Nanobody substitutions against an HTH arsR-type domain-containing protein

The target is an HTH arsR-type domain-containing protein from the Terrabacteria group.

Target sequence: MPHDHLRVLAHPLRLRILSLLTGTAMSAAEAARELGETQANTSYHIRRLHDAGLLQVAEEIQIRGGRAKRYRHHPDSGRRLTSRKPGEEQLLTKAIATELLRRAAERARDRPASLTDAELWVAPELWARTLKQATTLSEELHAAAQPPRTPGTIRVSASVALFELTAEDRR

Starting nanobody, the first template: QLQLVESGGGLVQAGGSMRLSCAASGSIATFSMGWHRQAPGKQRELVAAISPYGTDYDDSVKGRFTISRDNTKNTVYLQMNSLKVEDTAVYYCARYGRGLILYDYWGQGTQVTVSS

Here is the predicted structure of the unmutated complex.
Amino acid sequence: MPHDHLRVLAHPLRLRILSLLTGTAMSAAEAARELGETQANTSYHIRRLHDAGLLQVAEEIQIRGGRAKRYRHHPDSGRRLTSRKPGEEQLLTKAIATELLRRAAERARDRPASLTDAELWVAPELWARTLKQATTLSEELHAAAQPPRTPGTIRVSASVALFELTAEDRR
Amino acid sequence: QLQLVESGGGLVQAGGSMRLSCAASGSIATFSMGWHRQAPGKQRELVAAISPYGTDYDDSVKGRFTISRDNTKNTVYLQMNSLKVEDTAVYYCARYGRGLILYDYWGQGTQVTVSS
Repeated sequence: MPHDHLRVLAHPLRLRILSLLTGTAMSAAEAARELGETQANTSYHIRRLHDAGLLQVAEEIQIRGGRAKRYRHHPDSGRRLTSRKPGEEQLLTKAIATELLRRAAERARDRPASLTDAELWVAPELWARTLKQATTLSEELHAAAQPPRTPGTIRVSASVALFELTAEDRR
Repeated sequence: QLQLVESGGGLVQAGGSMRLSCAASGSIATFSMGWHRQAPGKQRELVAAISPYGTDYDDSVKGRFTISRDNTKNTVYLQMNSLKVEDTAVYYCARYGRGLILYDYWGQGTQVTVSS
């Protein structure tokens, strides 16, 4: 089933790997160093993401003792995530929240930020417009992503989770 | 904001041909695009997809349907040949999100009706 890839994203380290490999291609060793993780653990998660079609081999380089592959976020990854099951969306949301908490500990002091939290009742037309605006913002950030520590760039945290709630009150 | 507008649907006799178009209001060159269809009482299903790296087809349409794109016109096409009554559905164009942007843009759909 080439269709339940959302579960593969429900892991904080795999989200970090995908973010890192959006702006650059890296080997498992390079990614491990950047993330502060072991190469073995990083290679395992890269393999899981690659088998799910979310990473592509961008280049191969010759090293002592063999070849090393560099991976990048697959341009077609969004299509591979369109098949969703309700339980998988909740697991992904939990992973995103976990990553947000980890990054919040590294928030730079005295720098501009935009934070909000709300549960609201709004007109459907406004909501549709809101979703498209957030998607456009996200696309601009991802398209502009660059390798870590590129001169003139800053490291930022962005998480966007906008979704309609059921009207039914459940306790 | 990106808009997708499908056109070219209508009534056609079985065995006939029809070409659907999907015009996008913005660039599609780096995105994967697709055609989906929904027959009455059925779930929406993938028909064909095209990315910068290739195409993919549902088994039920292989050899009969061809997806293509013209990036200079921001348009995606679905050429449908040897149409069958079973191909009757509303056809939707999609531009899929990339990366962890889990939002797809959809058109309003165009009706294709294949009569015997």

All structures and binding changes here are computed predictions, not laboratory measurements.

The first mutant is Asp56Leu, in CDR2, where the aspartate forms a salt bridge with target Arg79. In silico, the substitution should lower affinity, so the template stays. The mutant has no reliable placement on the target, but leucine probably leaves the arginine without a countercharge.

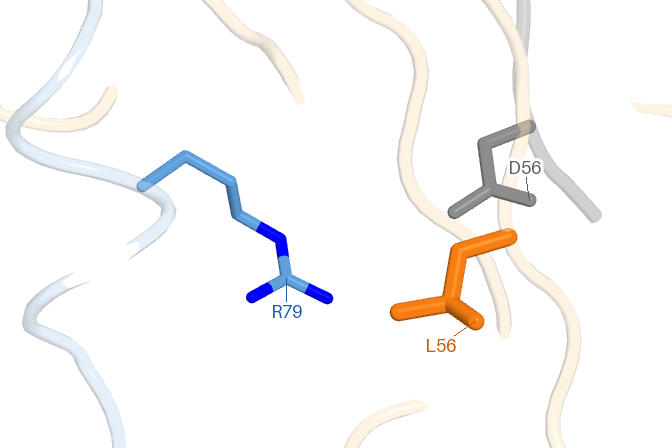
Asp56Leu beside target Arg79, with the old side chain gray, the new one orange and the target blue. Dashes in these pictures mark polar contacts in a single prediction; the text follows the consensus of the predictions, so the two can differ.

Arg95Tyr replaces a CDR3 arginine that pairs with Glu139 on a target helix. When it is introduced into the template, predicted binding declines, and it is dropped. The bound structure is uncertain; a stiff, neutral ring may suit this acidic neighbor less than a flexible cation does.

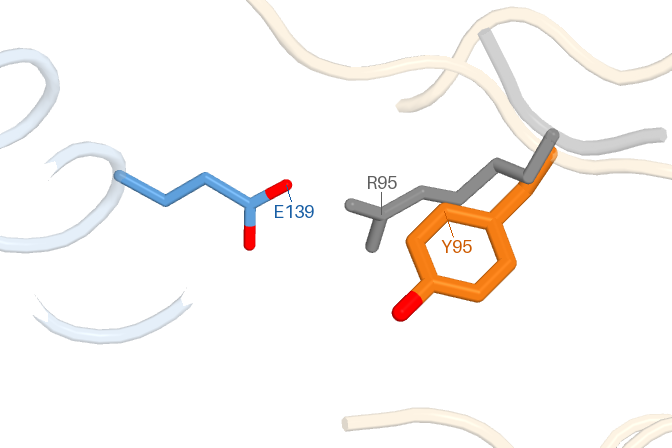
Arg95Tyr beside target Glu139.

Ser32His changes a CDR1 serine that hydrogen-bonds to target Asp76 and rests against target Arg79. In terms of predicted binding, it is a step backward, and serine stays. No dependable complex emerges, though histidine may simply be too large to sit against this target loop.

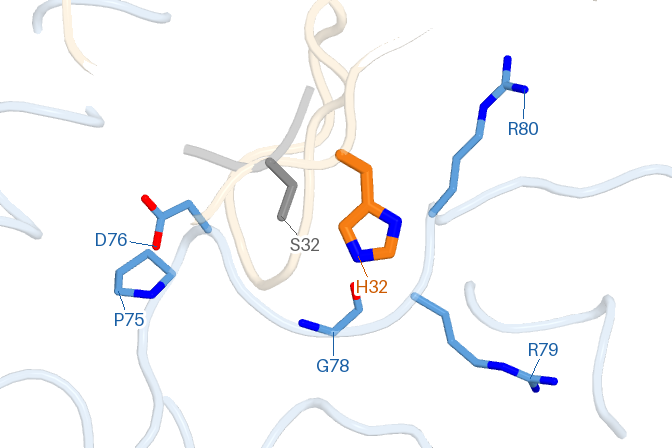
Ser32His with target Asp76, Gly78 and Arg79.

Phe31Tyr and Ser51Asp come together. Phe31 in CDR1 touches target Glu139, and Ser51 in CDR2 touches target Asp76. In silico, the pair should lower affinity, and neither is kept. The new contacts are unresolved. Repulsion between Asp51 and target Asp76 is plausible, but its effect cannot be separated from that of the added tyrosine hydroxyl.

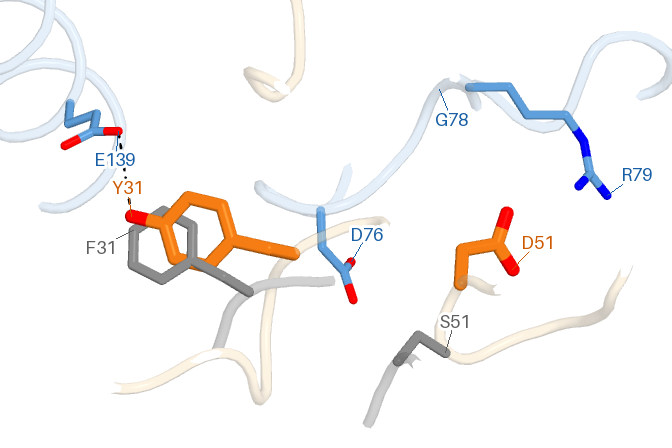
Phe31Tyr and Ser51Asp with target Asp76, Arg79 and Glu139.

Ile101Val and Leu102Ile alter neighbors in CDR3. Ile101 lies against Ser138, Glu139 and His142 of the target helix, and Leu102 against target Leu81. With both introduced, predicted binding improves, and this mutant becomes the template. Val101 keeps those partners and adds target Thr135, Ile102 still meets Leu81, and binder Tyr103 loses target Leu131. The reshaped pair may seat the loop better, though neither substitution can be credited alone.

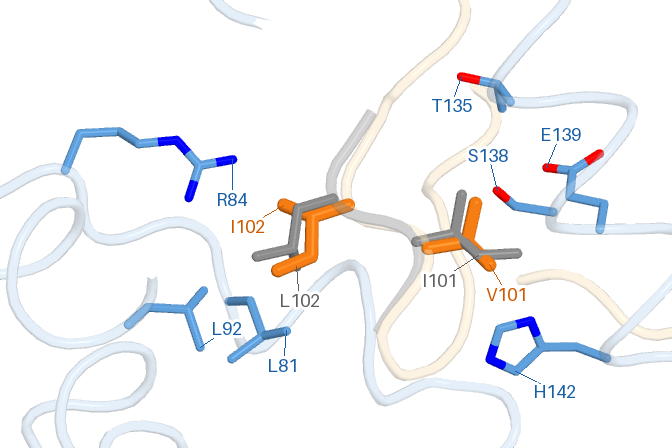
Ile101Val and Leu102Ile with target Leu81, Thr135, Ser138, Glu139 and His142.

Arg98Thr changes a CDR3 residue touching target Pro75, while Val101Ile returns isoleucine to the site on the target helix. For predicted binding, this is a step back, and the template stands. With no trustworthy structure, contacts cannot say which substitution is responsible.

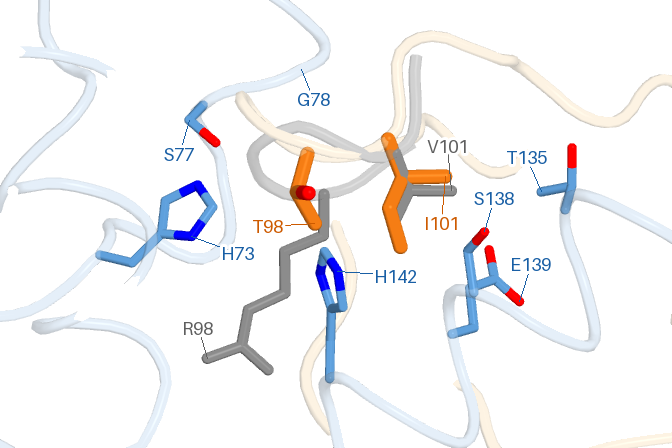
Arg98Thr and Val101Ile with target Ser77, Gly78, Glu139 and His142.

Asp56Glu and Tyr96Gln alter two partners of target Arg79: its salt-bridging aspartate and a CDR3 ring that lies against it. In silico, they should lower affinity sharply, and both are discarded. The mutant cannot be placed reliably. The acid's charge is preserved, so its longer reach, the missing aromatic face, or both may be at fault.

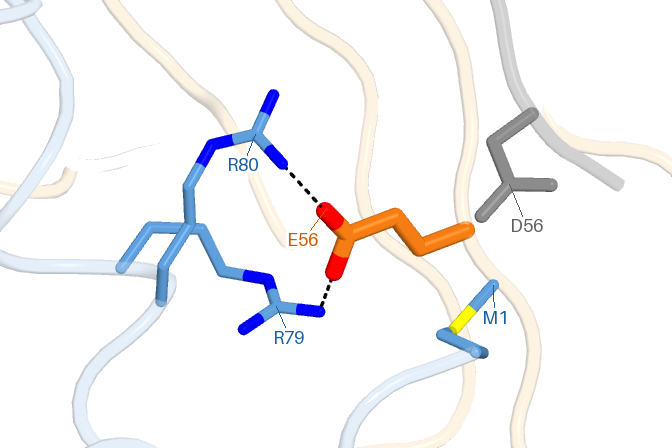
Asp56Glu with target Met1, Arg79 and Arg80.

Ala49Glu is paired with Arg98Ser. Ala49 in CDR2 touches target Arg79, and Arg98 touches target Pro75. When these enter the template, predicted binding holds about steady, and they are not carried forward. Glu49 forms a salt bridge with Arg79 as binder Asp56 loses its own, which suggests an exchange of partners with little net gain. Ser98 only grazes the target. Binder Tyr53 loses target Pro75, and binder Leu100 trades target Leu9 for His73 and His142.

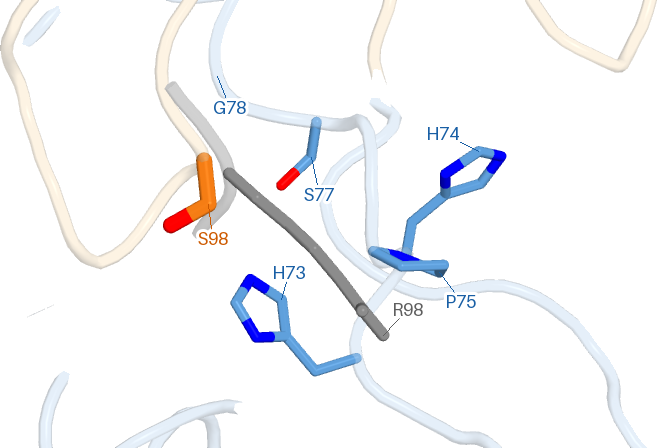
Arg98Ser with target Pro75, Ser77 and Gly78.

Gly99Tyr adds a side chain to a CDR3 position whose backbone hydrogen-bonds to target Ser77. In terms of predicted binding, it is an improvement and gives the new template. Tyr99 nestles among target Thr22, His73, His74, Pro75 and His142, keeps the Ser77 bond, and adds main-chain hydrogen bonds with target Pro75 and Gly78. Binder Leu100 loses target Leu18. The ring likely fills space that glycine left empty between the target's loop and helices.

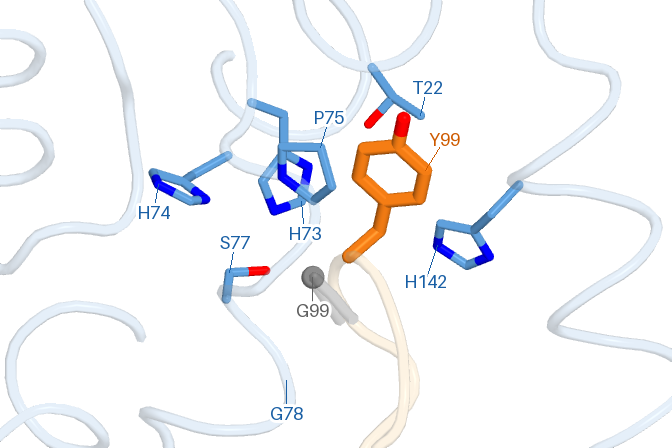
Gly99Tyr with target Thr22, His73, His74, Pro75 and His142.

Arg98Asp reverses the charge of a residue that now only brushes target Pro75 and Gly78. In silico, it should greatly lower affinity, so arginine stays. No credible complex results, and such light contacts do not explain the loss. An acid may be unwelcome near the target's loop carbonyls and Glu139.

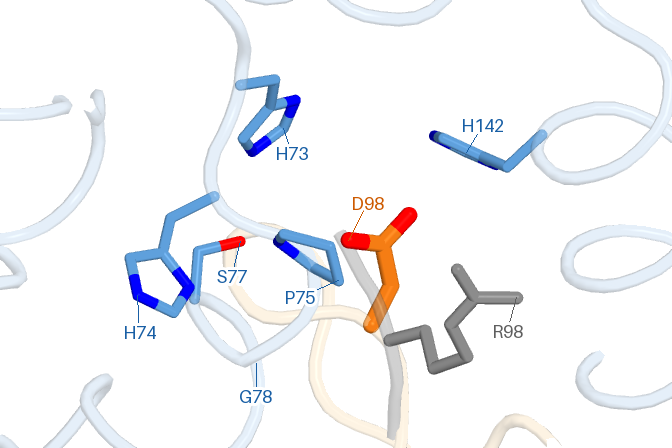
Arg98Asp laid onto the template's pose, with target Pro75, Ser77, Gly78 and His142.

Tyr96Glu and Tyr99His replace the ring against target Arg79 and the ring between target Pro75 and His142. When both are introduced, predicted binding declines steeply, and the tyrosines are retained. The new arrangement is uncertain. Reduced aromatic packing could matter at either site, and this mutant does not separate them.

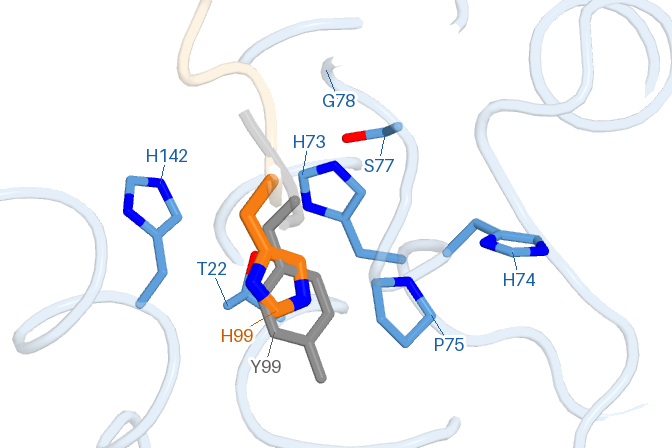
Tyr99His with target Thr22, His73, Pro75 and His142.

Arg95Lys substitutes another cation at the salt bridge to target Glu139. In predicted binding, it is neither a clear gain nor a loss, and the template keeps arginine. Lys95 makes no persistent contact, but binder Arg98 now meets Glu139 and hydrogen-bonds to it through its backbone, perhaps compensating. Binder Ser32 trades target Asp76 for Arg79, while binder Gln1 loses target Lys132 and Tyr99 loses its bond to target Ser77. The bridge itself seems dispensable when the positive charge remains.

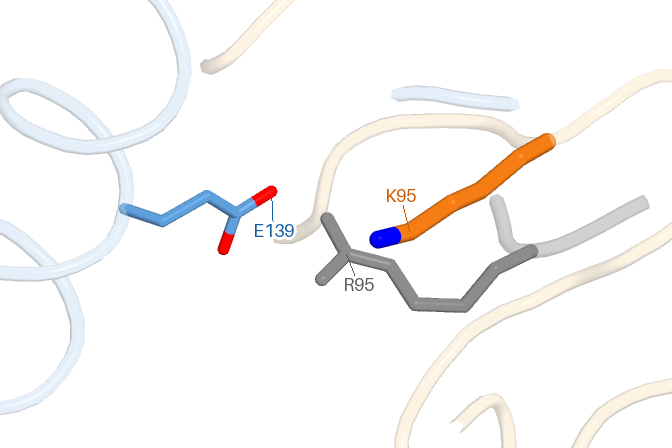
Arg95Lys beside target Glu139.

Ser32Ala removes the hydroxyl from the serine that hydrogen-bonds to target Asp76. In silico, it should raise affinity, and it joins the template. Ala32 rests against target Arg79, although the Asp76 bond and binder Tyr99's bond to target Serine 77 both disappear. Taken with the histidine mutant, this suggests that small size matters more here than hydrogen bonding.

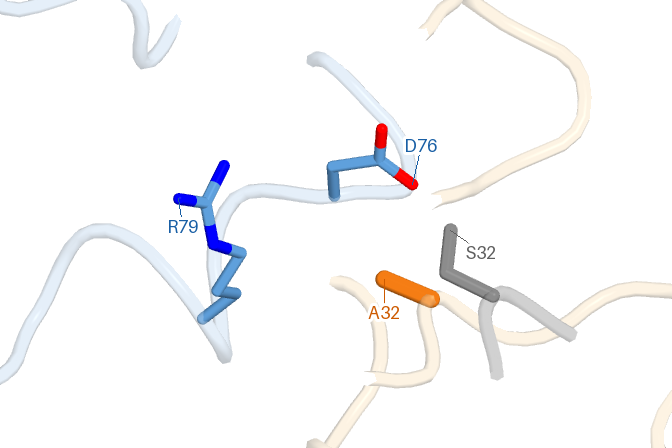
Ser32Ala with target Asp76 and Arg79.

Arg95Lys is now combined with Tyr103Leu. Arg95 pairs with target Glu139, and Tyr103 in CDR3 lies across target Leu131, Lys132 and Thr135. With the pair in the template, predicted binding falls heavily, and neither is kept. Leu103 reaches only Thr135, Lys95 again finds no lasting partner, and binder Tyr99 and Val101 shed contacts, despite gains at binder Tyr96 and Arg98. Since Arg95Lys alone is roughly neutral on the preceding template, losing the broad ring is the likelier cause.

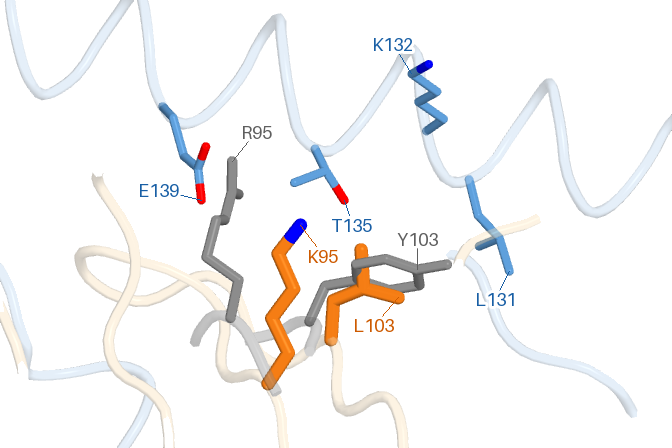
Arg95Lys and Tyr103Leu with target Leu131, Lys132, Thr135 and Glu139.

Leu100Phe and Val101Thr change adjacent CDR3 residues. Leu100 touches target Leu9, and Val101 touches target Ser138, Glu139 and His142. In terms of predicted binding, the mutant improves on the template and replaces it. Phe100 reaches target Leu9, Leu15, Leu81, Leu92 and His142. Thr101 sits against target Thr135, Ser138 and Glu139 and hydrogen-bonds to Ser138. Binder Arg98 gains a backbone bond to Glu139, and Tyr99 adds target Ala143. The larger ring may fill a leucine-lined pocket, while threonine offers valine's shape with a hydroxyl; their separate contributions are unknown.

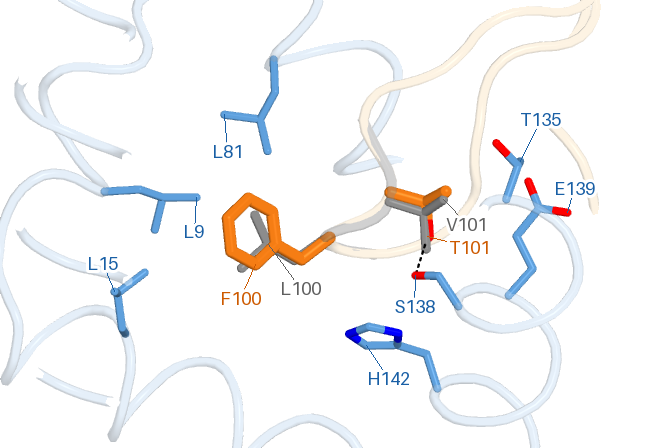
Leu100Phe and Val101Thr with target Leu9, Leu15, Leu81, Ser138 and His142.

Asp56Pro removes the salt bridge partner of target Arg79, and Gly97Ile enlarges a CDR3 glycine that skims target Pro75, Gly78, Arg79 and Glu139. In silico, the pair should lower affinity substantially, and the template is unchanged. No reliable structure is available. The lost charge, proline's backbone constraint and crowding at position 97 could each contribute.

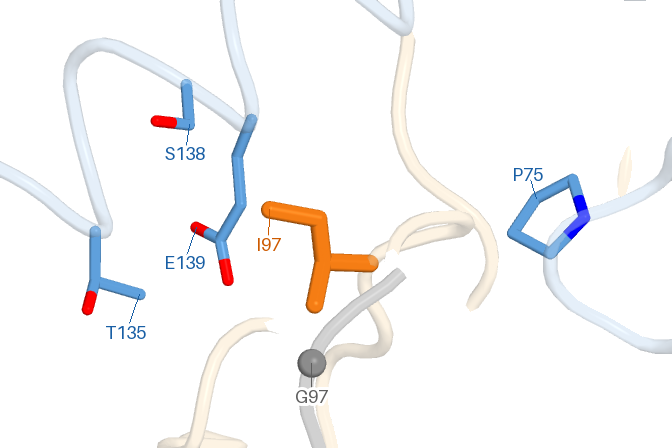
Gly97Ile with target Pro75, Thr135, Ser138 and Glu139.

The best design overall carries Ser32Ala, Gly99Tyr, Leu100Phe, Ile101Thr and Leu102Ile relative to the start. It is predicted to bind far better than the starting nanobody, with a confidently modelled interface.

Final sequence: QLQLVESGGGLVQAGGSMRLSCAASGSIATFAMGWHRQAPGKQRELVAAISPYGTDYDDSVKGRFTISRDNTKNTVYLQMNSLKVEDTAVYYCARYGRYFTIYDYWGQGTQVTVSS

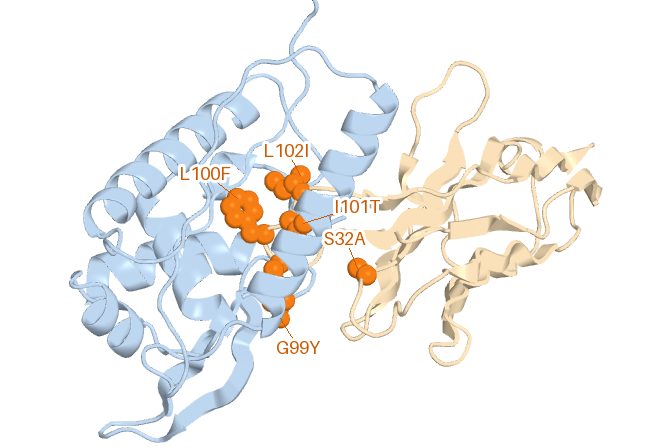
The whole final complex, target pale blue and binder pale orange, with side chains that differ from the start as orange spheres.

The predictions favor an interface carried mainly by CDR3. Aromatic side chains suit binder position 99, between target Pro75 and His142; position 100, among the target's leucines; position 103, along the helix at target Lys132; and probably position 96, against target Arg79. Compact, branched residues work alongside them, with Thr101 at target Ser138 and Ile102 at target Leu81. Around this core, the predictions favor a small residue at binder position 32, an acid such as Asp56 facing target Arg79, and a cation at 95 near target Glu139. They disfavor bulk at 32, an acid at 98, leucine at 56 and tyrosine at 95. An acid at 51 and a large residue at 97 are also suspect, though each is seen only alongside another substitution.